Fitting an antibody to an ABM domain protein

Charged and greasy surfaces ask different things of a binder, and this site has both. A helical stretch presents lysine, glutamate and amide side chains, which need polar partners to replace the water they shed. Nearby, isoleucines and a proline-rich loop offer mostly hydrocarbon.

The target is an ABM domain-containing protein from Bacteroidota: MKTLHLLFFALFTVLLSCNSDSKENLVVFVKYKTQPNKNIDAVVALKTLIGEVEKEEHFKQIKMYIDPNDNSNILLYEEWEDESYYKNEHMKTEHLQKFIGESSTFLAGPPEISFWKLNTVYE

The starting binder is an antibody Fv: VH: EVKLHQSGAELVNPGASVKISCKAPGYQSIFLTMEWVKQRPGHGLEWIGEILPITGSTNYNEKFKDKATFTADTSSNTAYMQLSSLTSDDSAVYYCAKGYFKYWGQGTTVTVSS VL: DIELTQSPSSMYASLGERVTITCKASQDISDKLNWFQQKPGKSPKTLIYHASNLADGVPSRFSGSGSGQDYSLIISSLEFEDMGIYYCLQGYSQPWTFGGGTKLELK

This is the structural model for those sequences.
């Protein structure tokens, strides 16, 4: 009786700890507009970039979305463990600098970058 | 092709300060790190440090952290390096560079009078 | 700081010769090495990035090779316009550091 309660409380505290440790990861939305007929070139360049980005410290995930009505619109949803790392280190990485420097060959203008945090999930 | 344009040559007294500008046009410019490099006559190249204009984030070579100060004006696509407490050792050509040294400015000669 | 040792510090070569300039890093820099050319009175110009990638507009007679600590810049057939000073730069760990330079002169 006592041993089962102790195991139940330990399992319950671990589960609550995992659930309650849902932290304020930095959420970044990045919007790209491609030049006419450059959407495939942009996606290829982004996949190459993301292949390096996913190796970085504090990287959590990136989801790439394509506008179903206009393939020249690309949206990235990004999650990072550390906002300071993103702004001071990630943004200065060689792979990101190379991508930005080459982007005038396939992007129509600057990326639109916005920073967010998760408030609430509804399921 | 990115073209960087630096401010003109400076002749300054010891102990003064100088502010060098580097203009880097193009919409992507504020997202690209600006590097600063020193070249003394008969010497090689030394990295002074960098600034990312859009965030203002800086990294300084420890050797220069009390000598150089970086700023950027995103509205004019212009980065600045201020050199303080000038001595004859600061007489050099100073370069800005962008895109991980892919693009270079023409250089700014600073001469500190003796 | 990562030290880069360039060799030779200066050299003479004839038109059409194959020229090799070396850059040795004090530690493994994982191919994060760039090569630059500086002609008299001019700013540096990028030739090679990431050890072996030819920069846009650079003649194909230039190439880069190497890995780990040991890197080379090669000019397959020297032309008059190739005179100047050549520098390597490591982009592996800050502070970024340059080699001491190699002055290339015609015989």
């Amino acid at each position: 009786m006592k041993t089962l309660h102790l195991l139940f409380f330990a399992l319950f505290t671990v589960l609550l700890s995992c659930n309650s440790d849902s932290k304020e990861n930095l959420v970044v939305f990045v919007k790209y507009k491609t030049q006419p007929n450059k959407n495939i070139d942009a996606v290829v360049a982004l996949k190459t970039l993301i292949g390096e980005v996913e190796k970085e410290e504090h990287f959590k995930q990136i989801k790439m979305y394509i506008d179903p009505n206009d393939n020249s619109n690309i949206l990235l949803y990004e999650e990072w463990e550390d906002e300071s790392y993103y702004k001071n280190e990630h943004m200065k990485t060689e792979h990101l600098q190379k991508f930005i420097g080459e982007s005038s060959t396939f992007l129509a203008g600057p990326p639109e970058i916005s920073f967010w945090k998760l408030n609430t999930v509804y399921e | 092709e990115v073209k960087l344009h630096q401010s003109g040559a400076e002749l300054v007294n010891p102990g003064a300060s100088v502010k060098i500008s580097c203009k880097a046009p193009g919409y992507q410019s504020i997202f690209l790190t600006m590097e600063w490099v020193k070249q003394r006559p008969g010497h090689g190249l030394e990295w002074i440090g960098e600034i990312l204009p859009i965030t203002g984030s800086t990294n300084y070579n420890e050797k220069f952290k009390d000598k150089a100060t970086f700023t950027a004006d995103t509205s004019s696509n212009t980065a600045y390096m201020q050199l303080s407490s000038l001595t004859s050792d600061d007489s050099a050509v100073y370069y800005c560079a962008k895109g991980y040294f892919k693009y270079w400015g023409q250089g700014t000669t600073v001469t500190v009078s003796s | 700081d990562i030290e880069l040792t360039q060799s030779p510090s200066s050299m003479y070569a004839s038109l059409g010769e194959r020229v090799t300039i070396t850059c040795k890093a004090s530690q493994d820099i994982s191919d994060k090495l760039n090569w630059f050319q500086q002609k008299p009175g001019k700013s540096p110009k990028t030739l090679i990035y990431h050890a072996s990638n030819l920069a846009d507009g650079v003649p194909s007679r230039f190439s880069g090779s190497g890995s780990g600590q040991d890197y080379s810049l090669i000019i397959s057939s020297l032309e008059f316009e190739d005179m100047g000073i050549y520098y390597c730069l490591q982009g592996y760990s800050q502070p970024w550091t340059f080699g001491g330079g190699t002055k290339l002169e015609l015989k």

Residues are numbered sequentially along each chain, not by an antibody convention. All structures and outcomes here are computed predictions, and none has been confirmed by experiment. Each trial edits the working design, the best so far.

1. Q: What do heavy-chain Y27S and S57Q do together?

A: The design ranks far worse, and both edits are dropped. Tyr27 rests against target Gly109 and Pro110, while Ser57 hydrogen-bonds to target Asn88 and Lys92. The edited antibody cannot be placed reliably on the target, so there are no new contacts to show which edit is responsible.

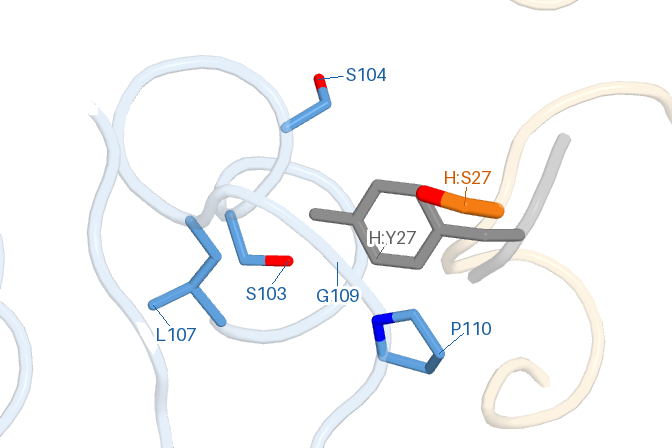
Heavy-chain Y27S, with the old side chain in gray, the new one in orange and target residues, including Gly109 and Pro110, in blue. These views use one predicted model apiece and draw its polar contacts as dashes; the description keeps to bonds found in a majority of the models.

2. Q: How does heavy-chain T33L, in CDR-H1, fare?

A: It ranks far better and enters the working design. Threonine's side-chain hydrogen bond to target Gln97 goes, but the backbone bond stays, and leucine lies against target Lys92 and Gln97. The carbon stems of those polar residues plausibly suit a nonpolar neighbor. Meanwhile, heavy-chain Tyr100 gains a hydrogen bond to the backbone of that lysine, and heavy-chain Leu52 loses touch with the residue.

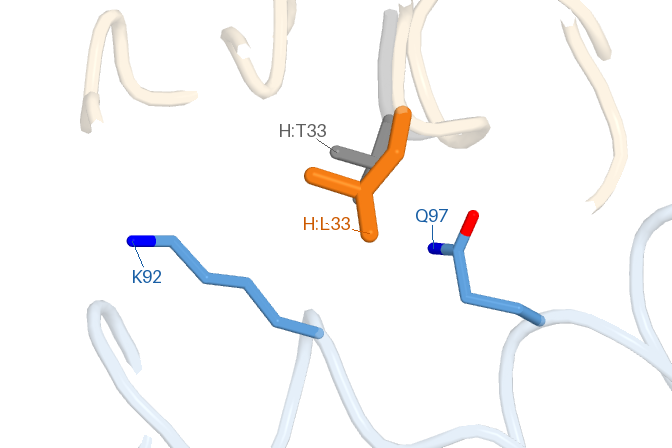
Heavy-chain T33L beside target Lys92 and Gln97.

3. Q: What happens when heavy-chain Y100F removes a hydroxyl from CDR-H3?

A: The ranking is about the same, so tyrosine stays. Tyr100 bonds to the backbone of target Lys92 and touches target Glu94 and Gln97, whereas phenylalanine makes no lasting contact. Heavy-chain Leu52 regains its contact with the lysine, which may offset the loss.

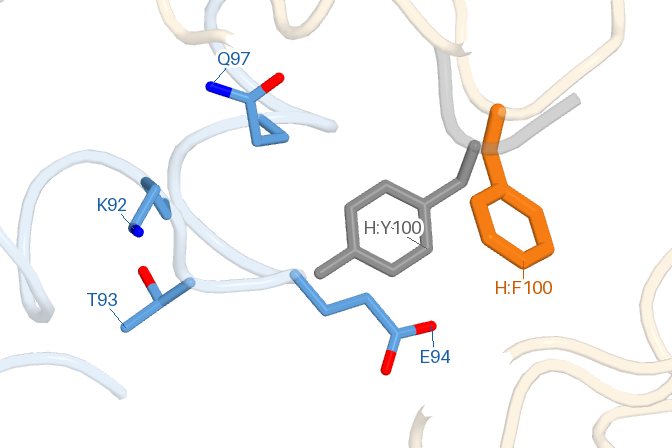
Heavy-chain Y100F near target Lys92, Glu94 and Gln97.

4. Q: What about heavy-chain T55N with Y100L?

A: The pair ranks better, and both carry forward. In CDR-H2, position 55 trades contact with target Met91 for a hydrogen bond to the backbone of target Lys87. Leu100 still meets target Glu94 and Gln97 but lacks tyrosine's bond to target Lys92. The heavy-chain Thr58 backbone now bonds to that lysine, while light-chain His50 stops packing against the glutamate. Neither edit can be credited alone.

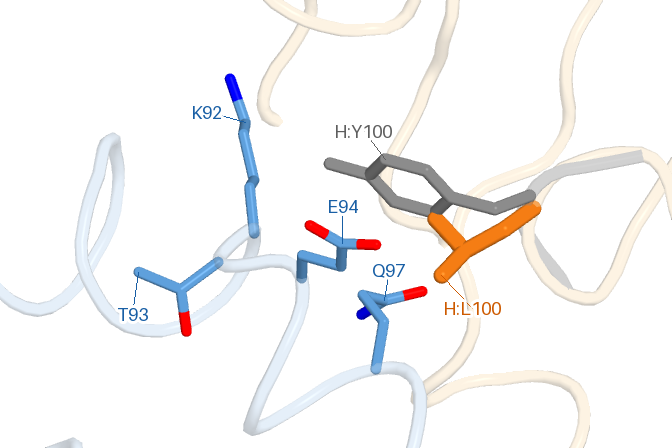
Heavy-chain Y100L with target Lys92, Glu94 and Gln97.

5. Q: Where does light-chain K32Y, in CDR-L1, leave the design?

A: It ranks far worse, so lysine remains. Tyrosine still touches target Glu94 but cannot replace the salt bridge, which suggests that the positive charge matters. The bond from heavy-chain Thr58 to target Lys92 also disappears.

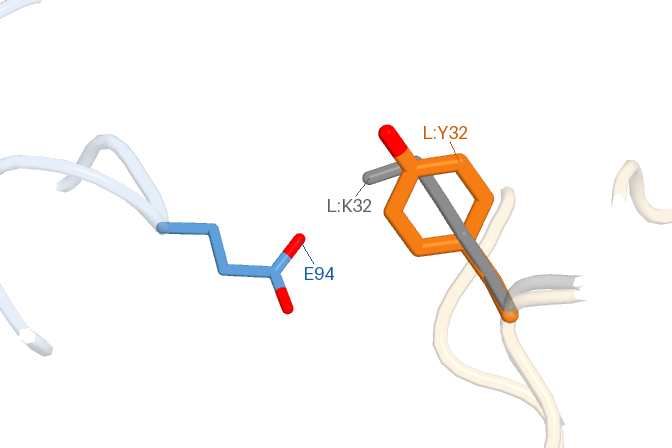
Light-chain K32Y beside target Glu94.

6. Q: What does heavy-chain L33P do?

A: Proline ranks far worse and is discarded. Leu33 touches target Lys92 and bonds through its backbone to target Gln97, but the variant yields no trustworthy arrangement to compare. Proline lacks an amide hydrogen and restricts the backbone, so it may disrupt that bond or the loop's shape.

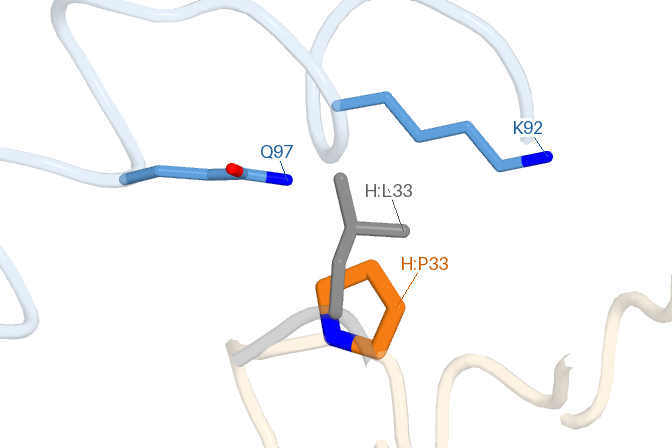
Heavy-chain L33P near target Lys92 and Gln97.

7. Q: How do heavy-chain L33M and N59E fare?

A: Together they rank far worse, and neither is kept. Methionine retains leucine's contacts, but Glu59 only grazes target Lys92, where Asn59 makes a hydrogen bond. Opposite charges do not guarantee a salt bridge. Heavy-chain Phe31 also leaves target Ile113, and heavy-chain Ser57 and Thr58 lose their respective bonds to target Asn88 and Lys92. Either edit could be responsible.

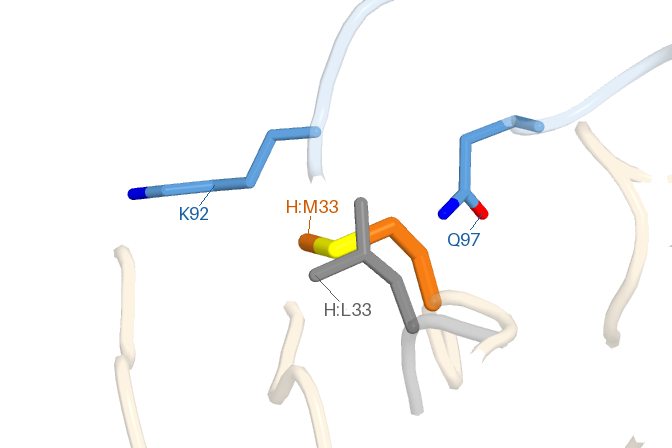
Heavy-chain L33M with target Lys92 and Gln97.

8. Q: What comes of adding a hydroxyl through heavy-chain F31Y?

A: The ranking is essentially unchanged, and phenylalanine stays. Both rings sit against target Ile100, Pro111 and Ile113, with the same backbone bond to target Gln97. The hydroxyl appears to find no partner on the target.

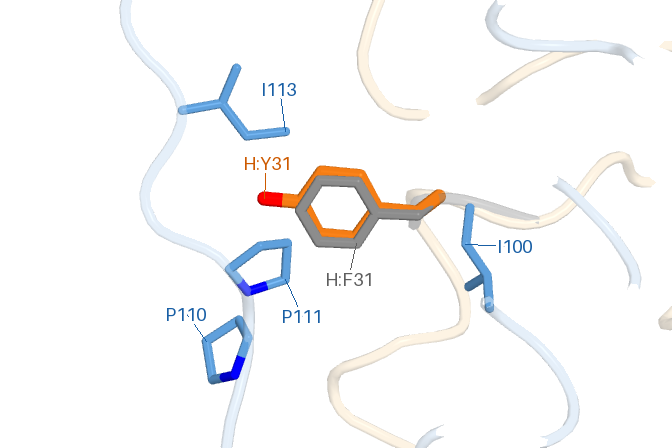
Heavy-chain F31Y among target Ile100, Pro110, Pro111 and Ile113.

9. Q: What follows from heavy-chain L32G plus S57Y?

A: This combination ranks far worse and is set aside. Leu32 covers target Gln97, Ile100 and Gly101, while glycine scarcely reaches that surface. Tyr57 leans on target Lys92 without serine's hydrogen bonds, and heavy-chain Leu33, Thr58 and Asn59 lose their contacts with that lysine. Heavy-chain Tyr27 picks up target Ile100, Ser103 and Leu107, apparently too little to compensate.

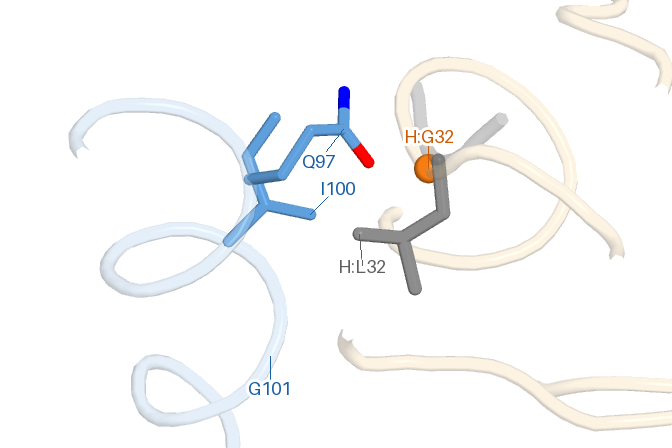
Heavy-chain L32G beside target Gln97, Ile100 and Gly101.

10. Q: What does heavy-chain S57Q do alone?

A: It ranks far worse, leaving serine in place. Glutamine keeps a hydrogen bond to target Asn88 but loses the one to target Lys92, as does heavy-chain Thr58. Heavy-chain Leu52 and Phe31 part from target Met91 and Ile113, respectively. The longer side chain probably upsets a close fit, and may have contributed to the result of trial 1.

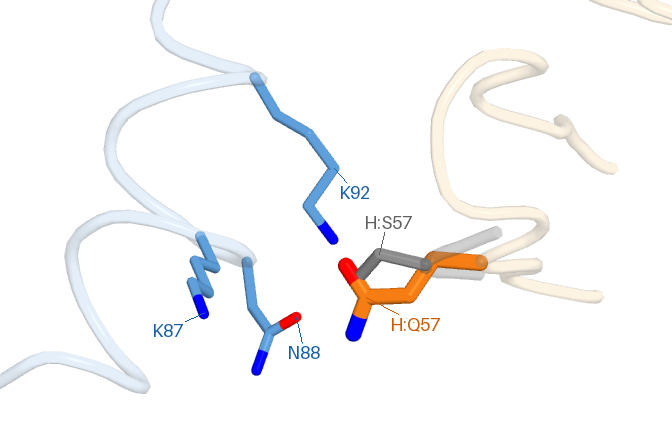
Heavy-chain S57Q near target Lys87, Asn88 and Lys92.

11. Q: What if heavy-chain F31L removes the ring?

A: The two designs rank about level, so Phe31 is retained. Leucine gives up target Ile113 but preserves the packing against target Ile100 and Pro111 and the backbone bond to target Gln97. An aromatic ring seems optional here.

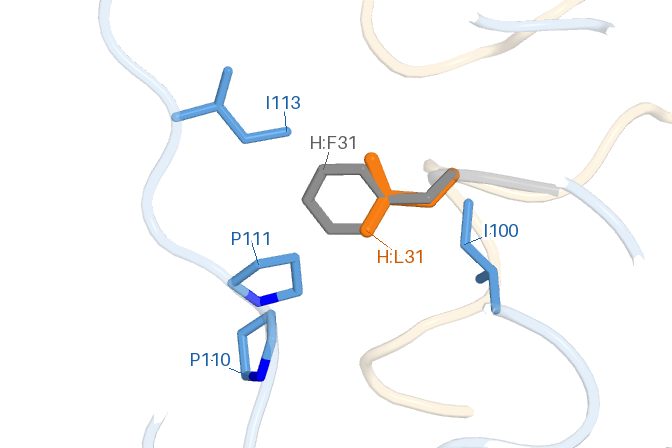
Heavy-chain F31L with target Ile100, Pro110, Pro111 and Ile113.

12. Q: How does heavy-chain Y27W, in CDR-H1, compare?

A: Tryptophan ranks better and joins the working design. Tyrosine bonds to the backbone of target Leu107 and touches target Gly109 and Pro110. Tryptophan forgoes the bond but spreads across those residues and target Pro111. Its broader ring likely suits this nonpolar loop, since prolines stack well against aromatic faces.

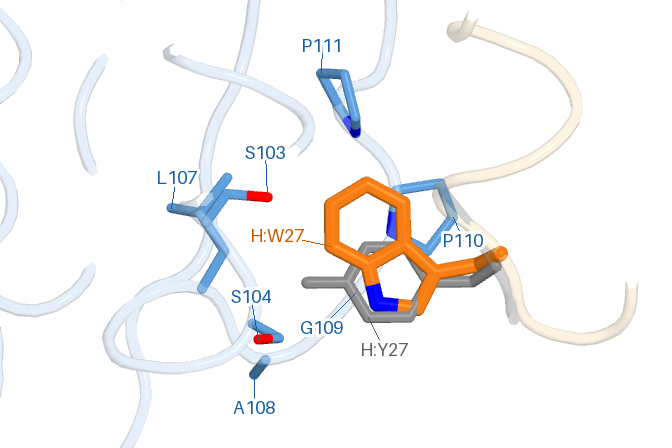
Heavy-chain Y27W beside target Leu107, Gly109, Pro110 and Pro111.

13. Q: What about heavy-chain L33F with N59Q?

A: The result ranks far worse, and both edits are dropped. Phenylalanine keeps leucine's contacts, but Gln59 loses asparagine's bond to target Lys92 and finds no stable replacement. Heavy-chain Ser57 and Thr58 again lose their bonds to target Asn88 and Lys92, respectively, and heavy-chain Phe31 leaves target Pro110, although heavy-chain Gln28 gains a bond to target Ser103. Extra bulk at either edited position may disturb the fit.

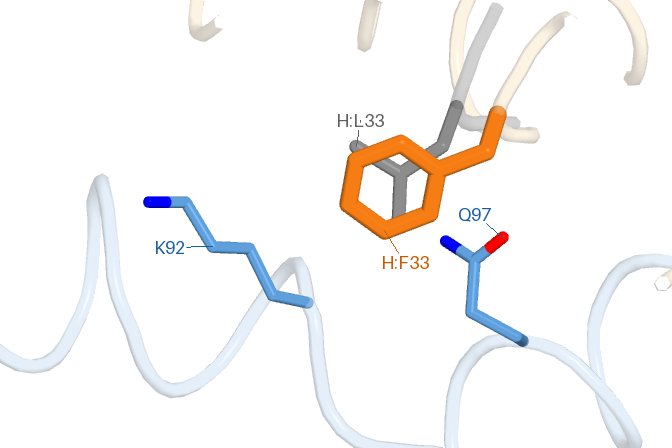
Heavy-chain L33F near target Lys92 and Gln97.

14. Q: What does heavy-chain Q28I change?

A: The ranking holds about steady, and glutamine stays. Both side chains touch target Ile100, and isoleucine also reaches target Gly101, with no evident benefit.

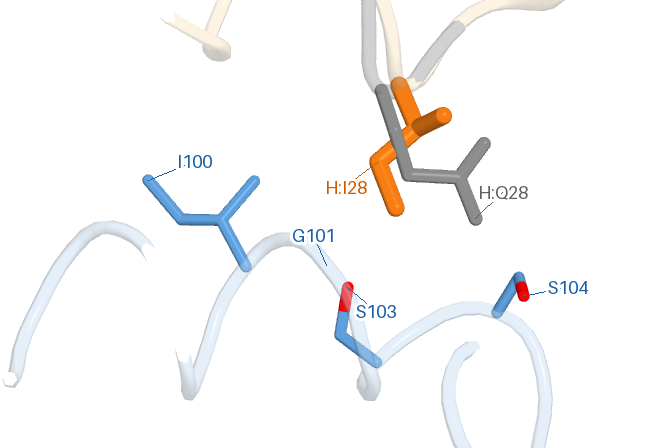
Heavy-chain Q28I with target Ile100, Gly101, Ser103 and Ser104.

The best design overall comes from trial 12 and carries heavy-chain Y27W, T33L, T55N and Y100L. It ranks far better than the start, and its interface is predicted with confidence.

Its sequence is: VH: EVKLHQSGAELVNPGASVKISCKAPGWQSIFLLMEWVKQRPGHGLEWIGEILPINGSTNYNEKFKDKATFTADTSSNTAYMQLSSLTSDDSAVYYCAKGLFKYWGQGTTVTVSS VL: DIELTQSPSSMYASLGERVTITCKASQDISDKLNWFQQKPGKSPKTLIYHASNLADGVPSRFSGSGSGQDYSLIISSLEFEDMGIYYCLQGYSQPWTFGGGTKLELK

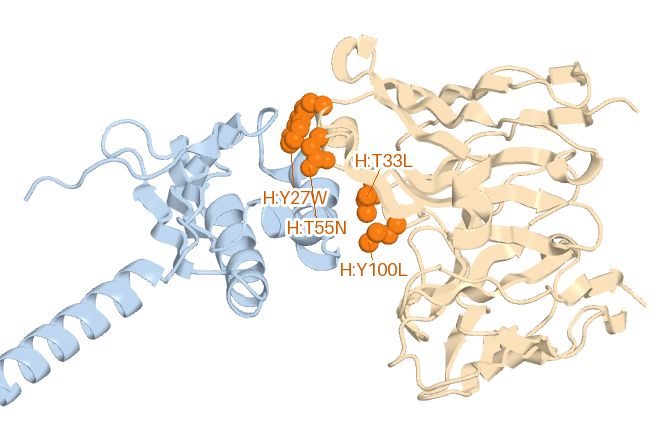
The final complex, with the target in pale blue, the binder in pale orange and the side chains that differ from the start as orange spheres.

For this target, the predictions favor nonpolar packing from the heavy chain: tryptophan at 27 over the proline-rich loop and leucine at 33 against target Lys92 and Gln97, with Leu32 alongside. Heavy-chain position 31 accepts phenylalanine, tyrosine or leucine, and 28 accepts glutamine or isoleucine.

On the polar side, they favor compact hydrogen-bonding residues, heavy-chain Ser57 and probably Asn59, around target Asn88 and Lys92, and the positive charge of light-chain Lys32 opposite target Glu94. Heavy-chain Asn55 and Leu100 are supported as a pair. The predictions argue against replacing that light-chain charge with tyrosine, putting proline at heavy-chain 33 or enlarging heavy-chain 57. Longer side chains at heavy-chain 59 and glycine at heavy-chain 32 are also suspect, though they appear only alongside other edits.